# Interface edits in an antibody Fv directed at a HicB family antitoxin

The target is a toxin-antitoxin system HicB family antitoxin from Idiomarinaceae.

Target sequence: MSQKLLRHRGYQGTVEVDFDKSCLYGKVLFIKSLITYAGATPDELKASFEQEVDEYIADCEAFNVEPEKPFSGTFQIRCSAELHKELSSEALNAGVSFNKYVVALLEQGTREQ

Starting Fv, with its heavy chain (HC) and light chain (LC) each numbered sequentially: VH: QVQLVQSGAEVKKPGASVKVSCKASGYLSLSVSIHWVRQAPGQGLEWMGYIQVFDGGTKYAQNFQDRVTMTRDTSISTAYMELSRLRSDDTAVYYCARGGAIPGVDAFAYWGQGTTVTVSS VL: DIVMSQSPSSLSASVGDRVTITCKSSQSLYDSEDKINYLAWYQQKPGKSPKLLIYWASRHMSGVPDRFSGSGSGTDFTLTISSLQPEDFATYYCQQTYSGTTFGQGTKLEIK

Modelled complex:
């Protein structure tokens, strides 16, 4: 998984090739809105992507709507009752909230592997 | 700020055609549609149709279906509306407009300044 | 086609007045899946392009003064201006976007 994604203002987008039209295109990932972009060259594609993200954010502001965030920082995990008990006990022993304790473990586990 | 800048006023004879342009300042988002709305003197707003910027797909209001063509050129951030077989009751201000790239929002937040088309013999 | 009827066609009012403009559609504009009424309100001053004030019946565009409010559901919708200001004298249009697009015929608001 070494596919390079475009990045701008917290949004990511794909890079795809249309061989029939000899151009590049893509879409913004991880949001429900369909935001697409295109360009004849990599530089044009990147500019189109950045402009589309900027336009999306400006539109959200004009319509008084919060922009969709690709990652809210909130998600649900299903785990065993045993693990849930262990995590709860360990957070209590550490003197921190359950959420804070679990986040610390996740940060440690995702640190450069 | 998004700005839509339209071509200048036109005077035409009955039977002719007119092509009005609508240029986005700087960039025309591929994720939106450009709508065309006209307003006859002293009258209300009348929707004519739209063009999707990304793929050029169009939908026309039924009473314009036979006479209107909408196109766009993304390389110059410009949409076009051409109305053929003009009649005197086509005299109006023609607007381009767009909504946002937000699901379920179809209202027009951005409007061109309007293009006056006068059809007279 | 969905027919949109505005009432009144015109009215005169003074600065500071509360005014109410109604818009009635020939079909419901409420979508039960989206839970949205596809109705918008525009303000237009002479020689100018329309300005979107409210969409989804009651949602304010950014920068629209609080004195403007939209309400209603289904077929009956209302734009209320709670205390008229000199800059509010204009023509107001409703628009449905439930099926295609249709505008009401307009309501002209004049200074008394």
């Amino acid at each position: 998984m070494s596919q390079k994604l475009l990045r701008h203002r917290g949004y990511q987008g794909t890079v795809e090739v249309d061989f029939d039209k000899s151009c590049l295109y893509g879409k913004v990932l991880f949001i429900k809105s369909l935001i697409t972009y295109a360009g004849a060259t990599p530089d044009e594609l990147k500019a189109s992507f950045e402009q589309e993200v900027d336009e999306y954010i400006a539109d959200c502001e004009a319509f008084n709507v919060e922009p969709e965030k690709p990652f809210s920082g909130t998600f649900q995990i299903r785990c065993s009752a045993e693990l849930h008990k262990e995590l709860s006990s360990e957070a209590l022993n550490a003197g921190v909230s359950f959420n804070k304790y679990v986040v610390a473990l996740l940060e440690q586990g995702t640190r450069e592997q | 700020q998004v700005q839509l800048v339209q071509s200048g006023a036109e005077v035409k004879k009955p039977g002719a055609s007119v092509k009005v342009s609508c240029k986005a300042s700087g960039y025309l988002s591929l994720s939106v549609s450009i709508h065309w709305v006209r307003q006859a003197p002293g009258q209300g707003l009348e929707w004519m149709g739209y063009i999707q910027v990304f793929d050029g797909g169009t939908k026309y209001a039924q009473n314009f279906q036979d006479r209107v063509t909408m196109t766009r050129d993304t390389s110059i951030s410009t949409a076009y509306m051409e109305l053929s077989r003009l009649r005197s009751d086509d005299t109006a201000v023609y607007y381009c407009a767009r909504g946002g790239a937000i699901p379920g929002v179809d209202a027009f937040a951005y409007w061109g300044q309007g293009t006056t088309v006068t059809v007279s013999s | 086609d969905i027919v949109m009827s505005q009432s009144p066609s015109s009215l005169s009012a003074s600065v500071g007045d509360r005014v109410t403009i109604t818009c009635k559609s020939s079909q419901s504009l409420y979508d039960s899946e989206d839970k949205i009424n596809y109705l918008a309100w525009y303000q237009q001053k002479p020689g100018k392009s329309p300005k979107l004030l409210i969409y989804w019946a009651s949602r304010h565009m950014s920068g629209v003064p609080d004195r403007f409010s939209g309400s209603g559901s289904g077929t009956d919708f209302t734009l209320t201006i709670s205390s008229l200001q000199p800059e509010d004298f204009a023509t107001y249009y409703c628009q449905q976007t439930y099926s295609g697009t249709t505008f009401g015929q307009g309501t002209k608001l004049e200074i008394k």

All structures and effects described here come from computation, and none was measured by experiment.

## 1. HC R98->Q

The edit HC R98->Q is predicted to destabilize binding relative to the starting design, which serves as the reference. In CDR-H3, HC R98 forms salt bridges with target E55 and D59, acidic residues one helical turn apart. Glutamine is polar but cannot offset their charge, which probably accounts for the loss. The variant cannot be placed reliably on the target, so its contacts are unknown. Arginine is retained.

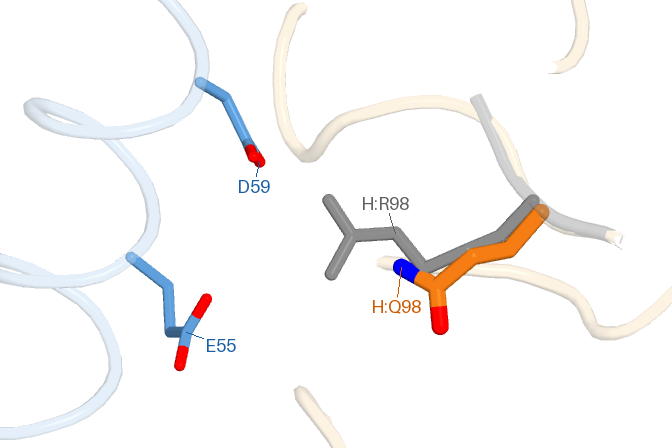
HC R98->Q beside target E55 and D59, with the old side chain in gray, the new one in orange and target residues in blue. In every panel, a dashed line is a polar contact in that particular model; a bond that most other predictions lack is treated as absent in the text.

## 2. HC Y110->N

With HC Y110->N, the binder is predicted to be on par with the reference. The tyrosine, also in CDR-H3, hydrogen bonds to target D59, whereas asparagine makes no persistent contact. That bond appears dispensable here, perhaps because HC R98 and the backbone of HC A101 already engage the same aspartate. The reference is unchanged.

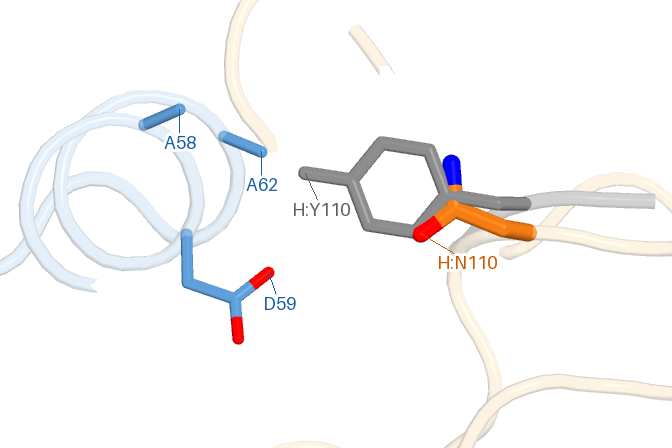
HC Y110->N with target A58, D59 and A62.

## 3. HC A109->G

The computed affinity of the HC A109->G variant is higher than that of the reference. Alanine at this CDR-H3 position rests against target F63, which glycine only grazes. However, HC Y110 now meets that ring, and LC S62 gains hydrogen bonds to the backbone of target E61 and A62. Removing the methyl group plausibly lets neighbouring residues settle closer to the end of the target helix. This design becomes the reference.

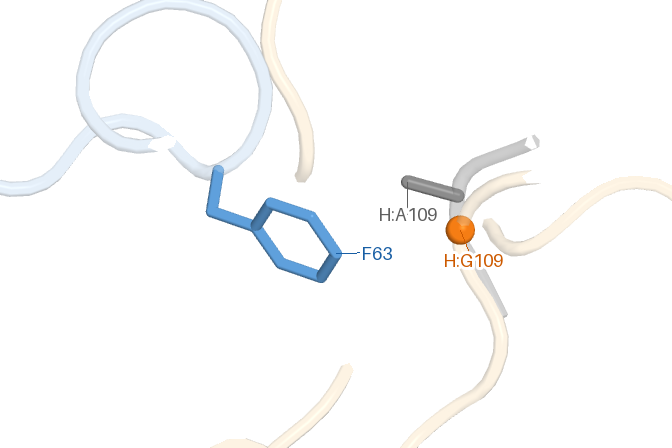
HC A109->G next to target F63.

## 4. LC Y55->Q

The LC Y55->Q variant is expected to bind less avidly than the reference. This framework tyrosine both lies against target F63 and hydrogen bonds to its backbone. Glutamine preserves only the hydrogen bond, suggesting that the aromatic surface matters. LC S62 also loses a bond to the backbone of target A62, and a new contact between LC W56 and target V65 evidently does not compensate. Tyrosine stays.

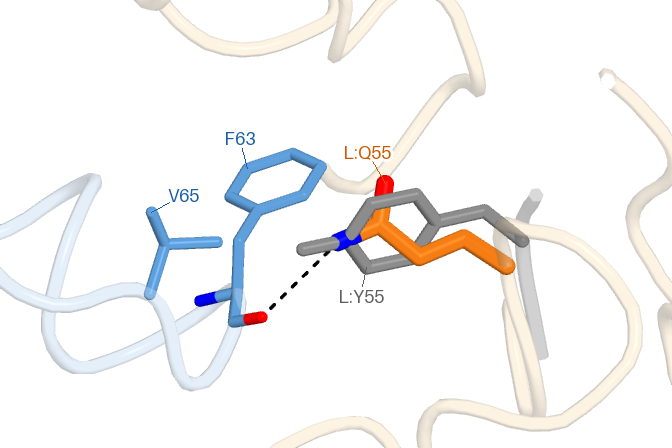
LC Y55->Q with target F63 and V65.

## 5. HC G100->P

After HC G100->P, the modelled hold on the target is neither tighter nor looser. Glycine in CDR-H3 scarcely reaches target D59 and F63, while proline sits against both. Elsewhere, HC L30 gains contact with target T36, but HC S31 loses its hydrogen bond to target E52. These changes may cancel out, and the reference stands.

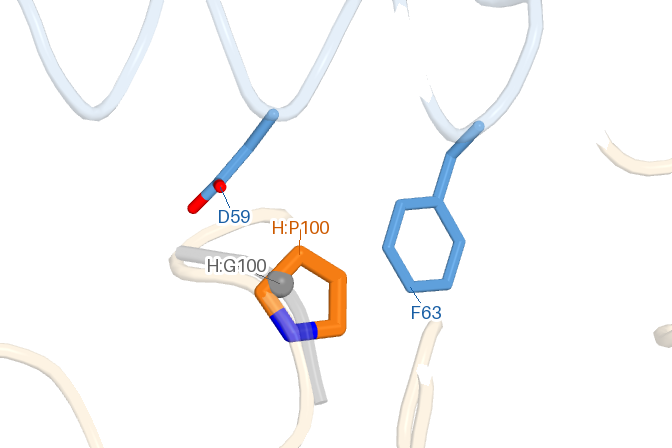
HC G100->P beside target D59 and F63.

## 6. HC Y27->W + HC G109->L

The pair HC Y27->W + HC G109->L is predicted to be destabilizing for binding. In CDR-H1, HC Y27 lies along target Q51, E52 and E55 and hydrogen bonds to E52; tryptophan keeps only the Q51 contact. Leucine reaches target A62 and F63, but HC Y110 leaves F63. Hydrogen bonds from the HC A101 backbone to target D59 and from LC S62 to target E61 also disappear. Either edit could be responsible, and neither is kept.

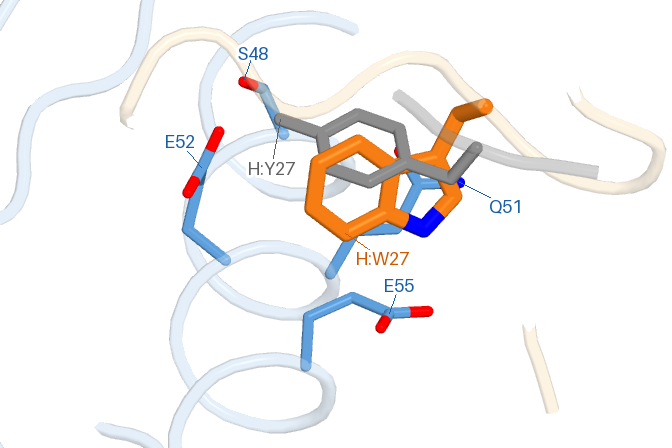
HC Y27->W with target S48, Q51, E52 and E55.

## 7. HC G100->F + LC Y55->L

Combining HC G100->F + LC Y55->L gives a far poorer predicted binder than the reference. Both original residues border target F63, the glycine marginally and the tyrosine through packing and a hydrogen bond. No dependable arrangement of the complex emerges, so new contacts cannot explain the result. Phenylalanine may crowd the site, and leucine lacks the tyrosine's ring and hydroxyl, but their effects cannot be separated. Both are discarded.

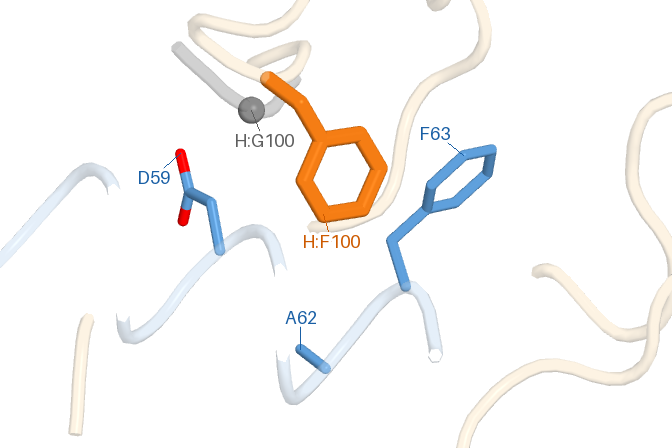
HC G100->F with target D59, A62 and F63.

## 8. HC Y27->Q

The HC Y27->Q variant has a lower computed affinity than the reference. Glutamine touches target S48 and Q51, giving up the tyrosine's contacts with target E52 and E55, including the hydrogen bond to E52. Tryptophan loses the same interactions in design 6. Tyrosine therefore seems to offer a suitable combination of a flat ring against the helix and a hydroxyl able to bond with an acid, and it is retained.

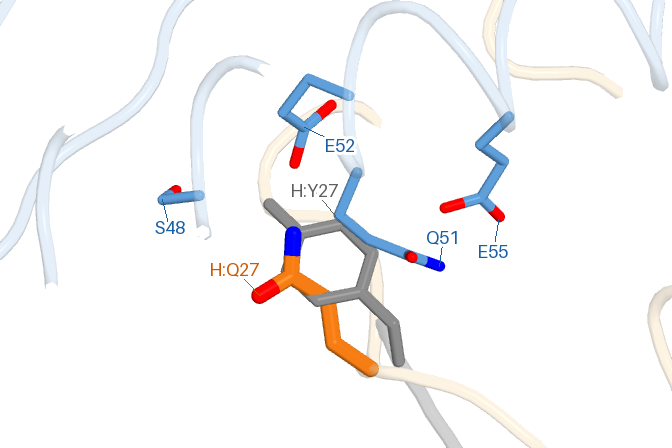
HC Y27->Q alongside target S48, Q51, E52 and E55.

## 9. HC G109->R

The HC G109->R variant is expected to bind less avidly than the reference. Arginine contacts target F63, but the gains of design 3 are undone: HC Y110 leaves that ring, and LC S62 loses the added bonds to target E61 and A62. Alanine and leucine also accompany the absence of the HC Y110 contact, which points to occupied space more than to charge. Glycine remains.

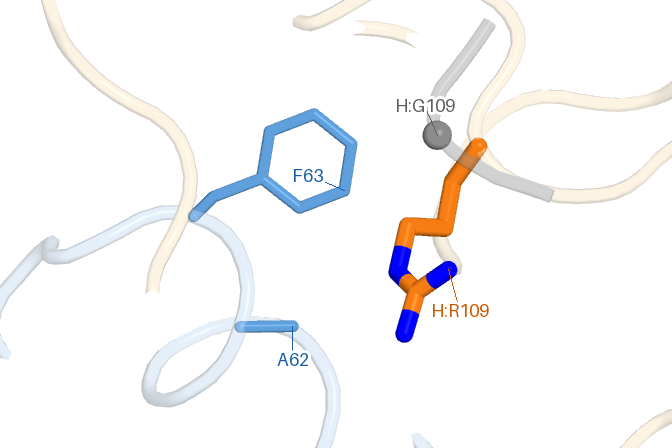
HC G109->R near target A62 and F63.

## 10. HC V105->I

The edit HC V105->I leaves the predicted hold on the target about the same. Valine and isoleucine at this CDR-H3 position both rest on target F63. Each is hydrophobic and beta-branched, and the extra carbon finds no new partner, consistent with a neutral exchange. The reference keeps valine.

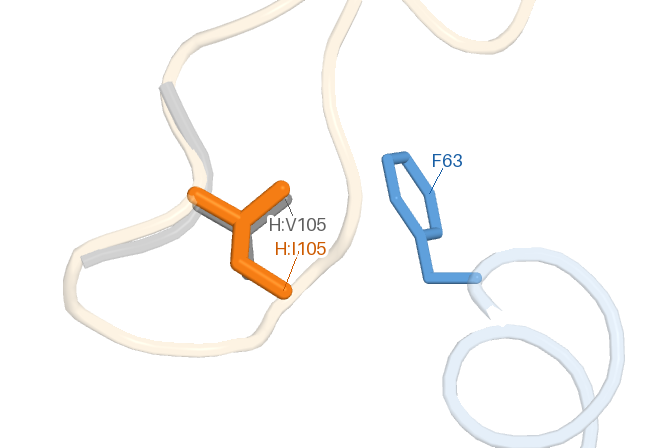
HC V105->I beside target F63.

## 11. HC V105->F

For HC V105->F, the predicted effect on binding is destabilizing. Phenylalanine maintains the valine's contact with target F63 and extends to target V65, but LC S62 loses hydrogen bonds to the backbone of target E61 and A62. The ring may shift the fit in a way that the smaller isoleucine does not, buying local contact at the light chain's expense. The edit is dropped.

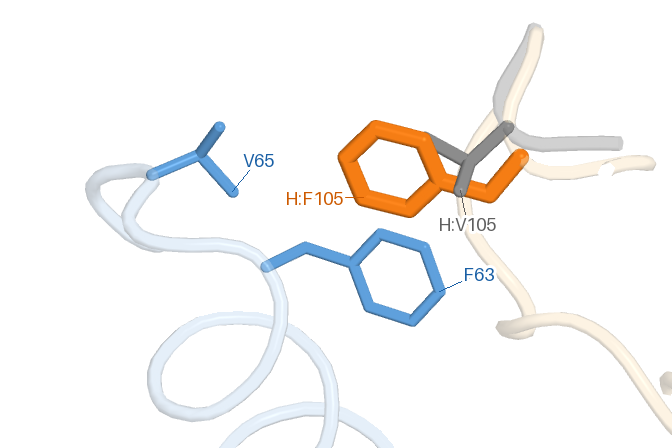
HC V105->F with target F63 and V65.

## 12. HC G100->P + HC A101->I

With HC G100->P + HC A101->I, the design is predicted to be a better binder than the reference. Proline again lies against target D59 and F63. Isoleucine preserves the alanine's backbone hydrogen bond to target D59 and adds packing against target I35, E55 and Y56, spanning a loop and the helix.

Since proline alone is neutral in design 5, the gain probably comes from isoleucine covering this largely nonpolar patch. Whether it needs the adjacent proline is untested. Both edits enter the new reference.

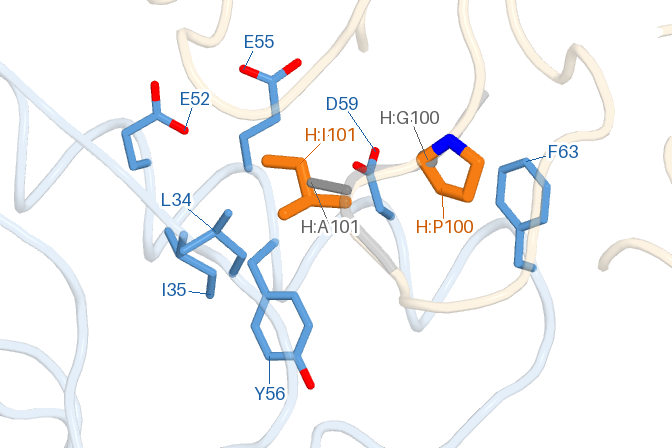
HC G100->P + HC A101->I with target L34, I35, E52, E55, Y56, D59 and F63.

## 13. HC L30->F + HC G109->E

The computed affinity of HC L30->F + HC G109->E falls below that of the reference. In CDR-H1, phenylalanine retains the leucine's contacts with target Y37, A38 and E52 and adds a backbone hydrogen bond to target T36. The LC H60 backbone also gains a bond to target N64. Glutamate touches target F63, however, while HC Y110 loses its packing against target D59 and F63, and LC S62 its bond to target E61. This resembles other replacements of HC G109, although neither edit is isolated. Neither is carried forward.

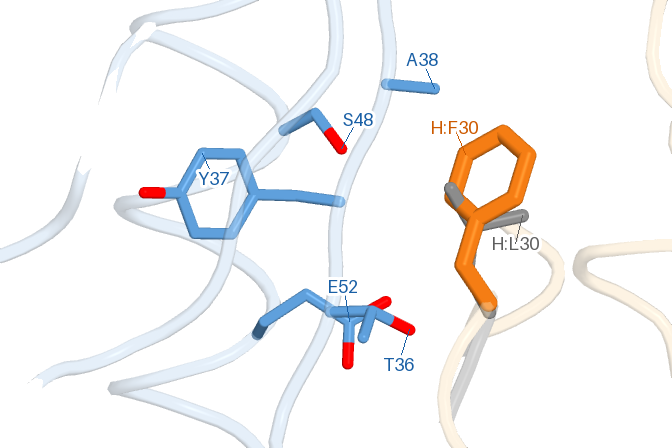
HC L30->F with target T36, Y37, A38, S48 and E52.

## 14. HC P103->H

The HC P103->H variant is expected to bind far more avidly than the reference. Proline in CDR-H3 contacts only target S33. Histidine lies against both K32 and S33 in this target loop, and its backbone hydrogen bonds to S33. Unlike proline, it has an amide hydrogen and a less constrained backbone, either of which could permit that bond. LC R59 and LC S62 also gain bonds to the backbone of target N64, so the benefit may extend beyond the edited site. This design becomes the reference.

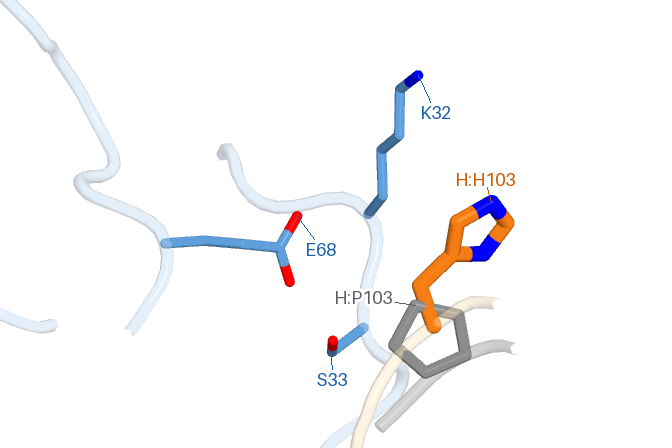
HC P103->H with target K32, S33 and E68.

## 15. HC S31->F

After HC S31->F, the modelled hold on the target is much looser. This CDR-H1 serine hydrogen bonds to target E52 and the backbone of target T36, linking helix and strand. Phenylalanine makes neither bond and touches target L34 instead. Neighbouring HC L30 also loses its contacts with target Y37, A38 and E52, suggesting that the bulky ring displaces this stretch of the loop. Serine is retained.

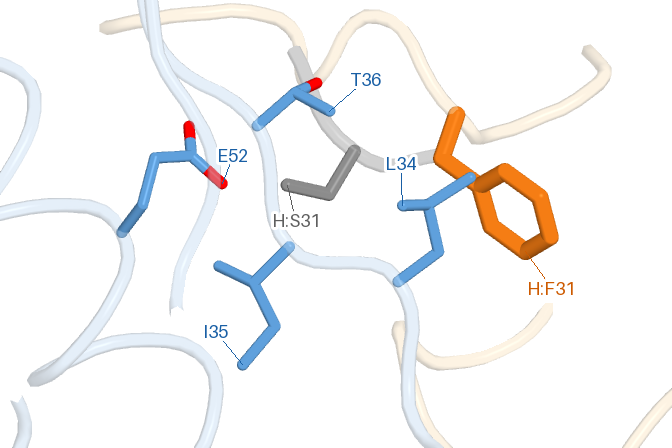
HC S31->F with target L34, I35, T36 and E52.

## 16. LC R59->Y

The edit LC R59->Y is predicted to be neutral for binding. Arginine in CDR-L2 hydrogen bonds to the backbone of target N64, whereas tyrosine finds no lasting contact, and LC S62 loses its bond to the same residue. These bonds apparently contribute little, which suggests that the gain in design 14 arises mainly near target K32 and S33. The reference is unchanged.

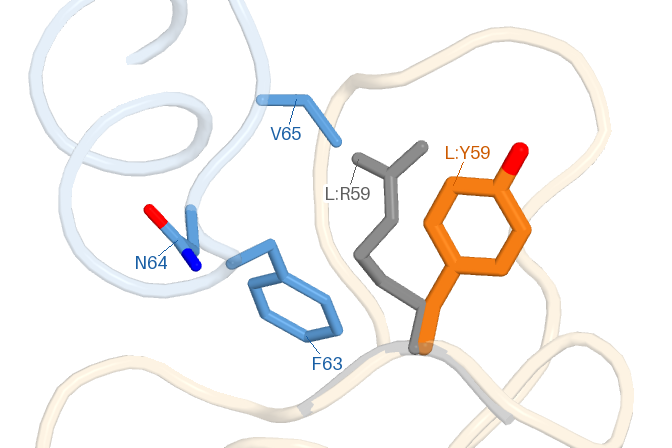
LC R59->Y with target F63, N64 and V65.

## The resulting design and the target's preferences

The best design overall is design 14, which carries HC G100->P + HC A101->I + HC P103->H + HC A109->G. It is predicted to bind far better than the starting Fv, and its interface is modelled with confidence.

Final sequences: VH: QVQLVQSGAEVKKPGASVKVSCKASGYLSLSVSIHWVRQAPGQGLEWMGYIQVFDGGTKYAQNFQDRVTMTRDTSISTAYMELSRLRSDDTAVYYCARGPIIHGVDAFGYWGQGTTVTVSS VL: DIVMSQSPSSLSASVGDRVTITCKSSQSLYDSEDKINYLAWYQQKPGKSPKLLIYWASRHMSGVPDRFSGSGSGTDFTLTISSLQPEDFATYYCQQTYSGTTFGQGTKLEIK

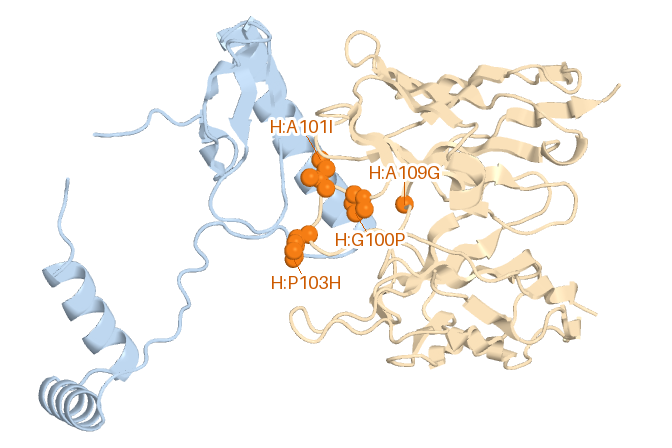
The whole final complex, with the target in pale blue, the binder in pale orange and side chains that differ from the start as orange spheres.

Along the target's acidic helix, the predictions favor a positive charge at HC 98, facing target E55 and D59, and tyrosine at HC 27, facing target E52. They also favor a small hydrogen-bonding residue at HC 31, between that helix and the strand. In CDR-H3, they prefer a branched hydrophobic side chain at HC 101 against target I35 and Y56, tested only alongside proline at HC 100, and histidine over proline at HC 103 against target K32 and S33.

Around target F63, which both chains surround, the predictions favor tyrosine at LC 55, a modest aliphatic residue at HC 105 and glycine at HC 109. They argue against removing the charge at HC 98, replacing the tyrosines at HC 27 or LC 55, placing a large ring at HC 31 or HC 105, or adding a side chain at HC 109. Extra contact is favored chiefly where it leaves the neighbouring packing and hydrogen bonds intact.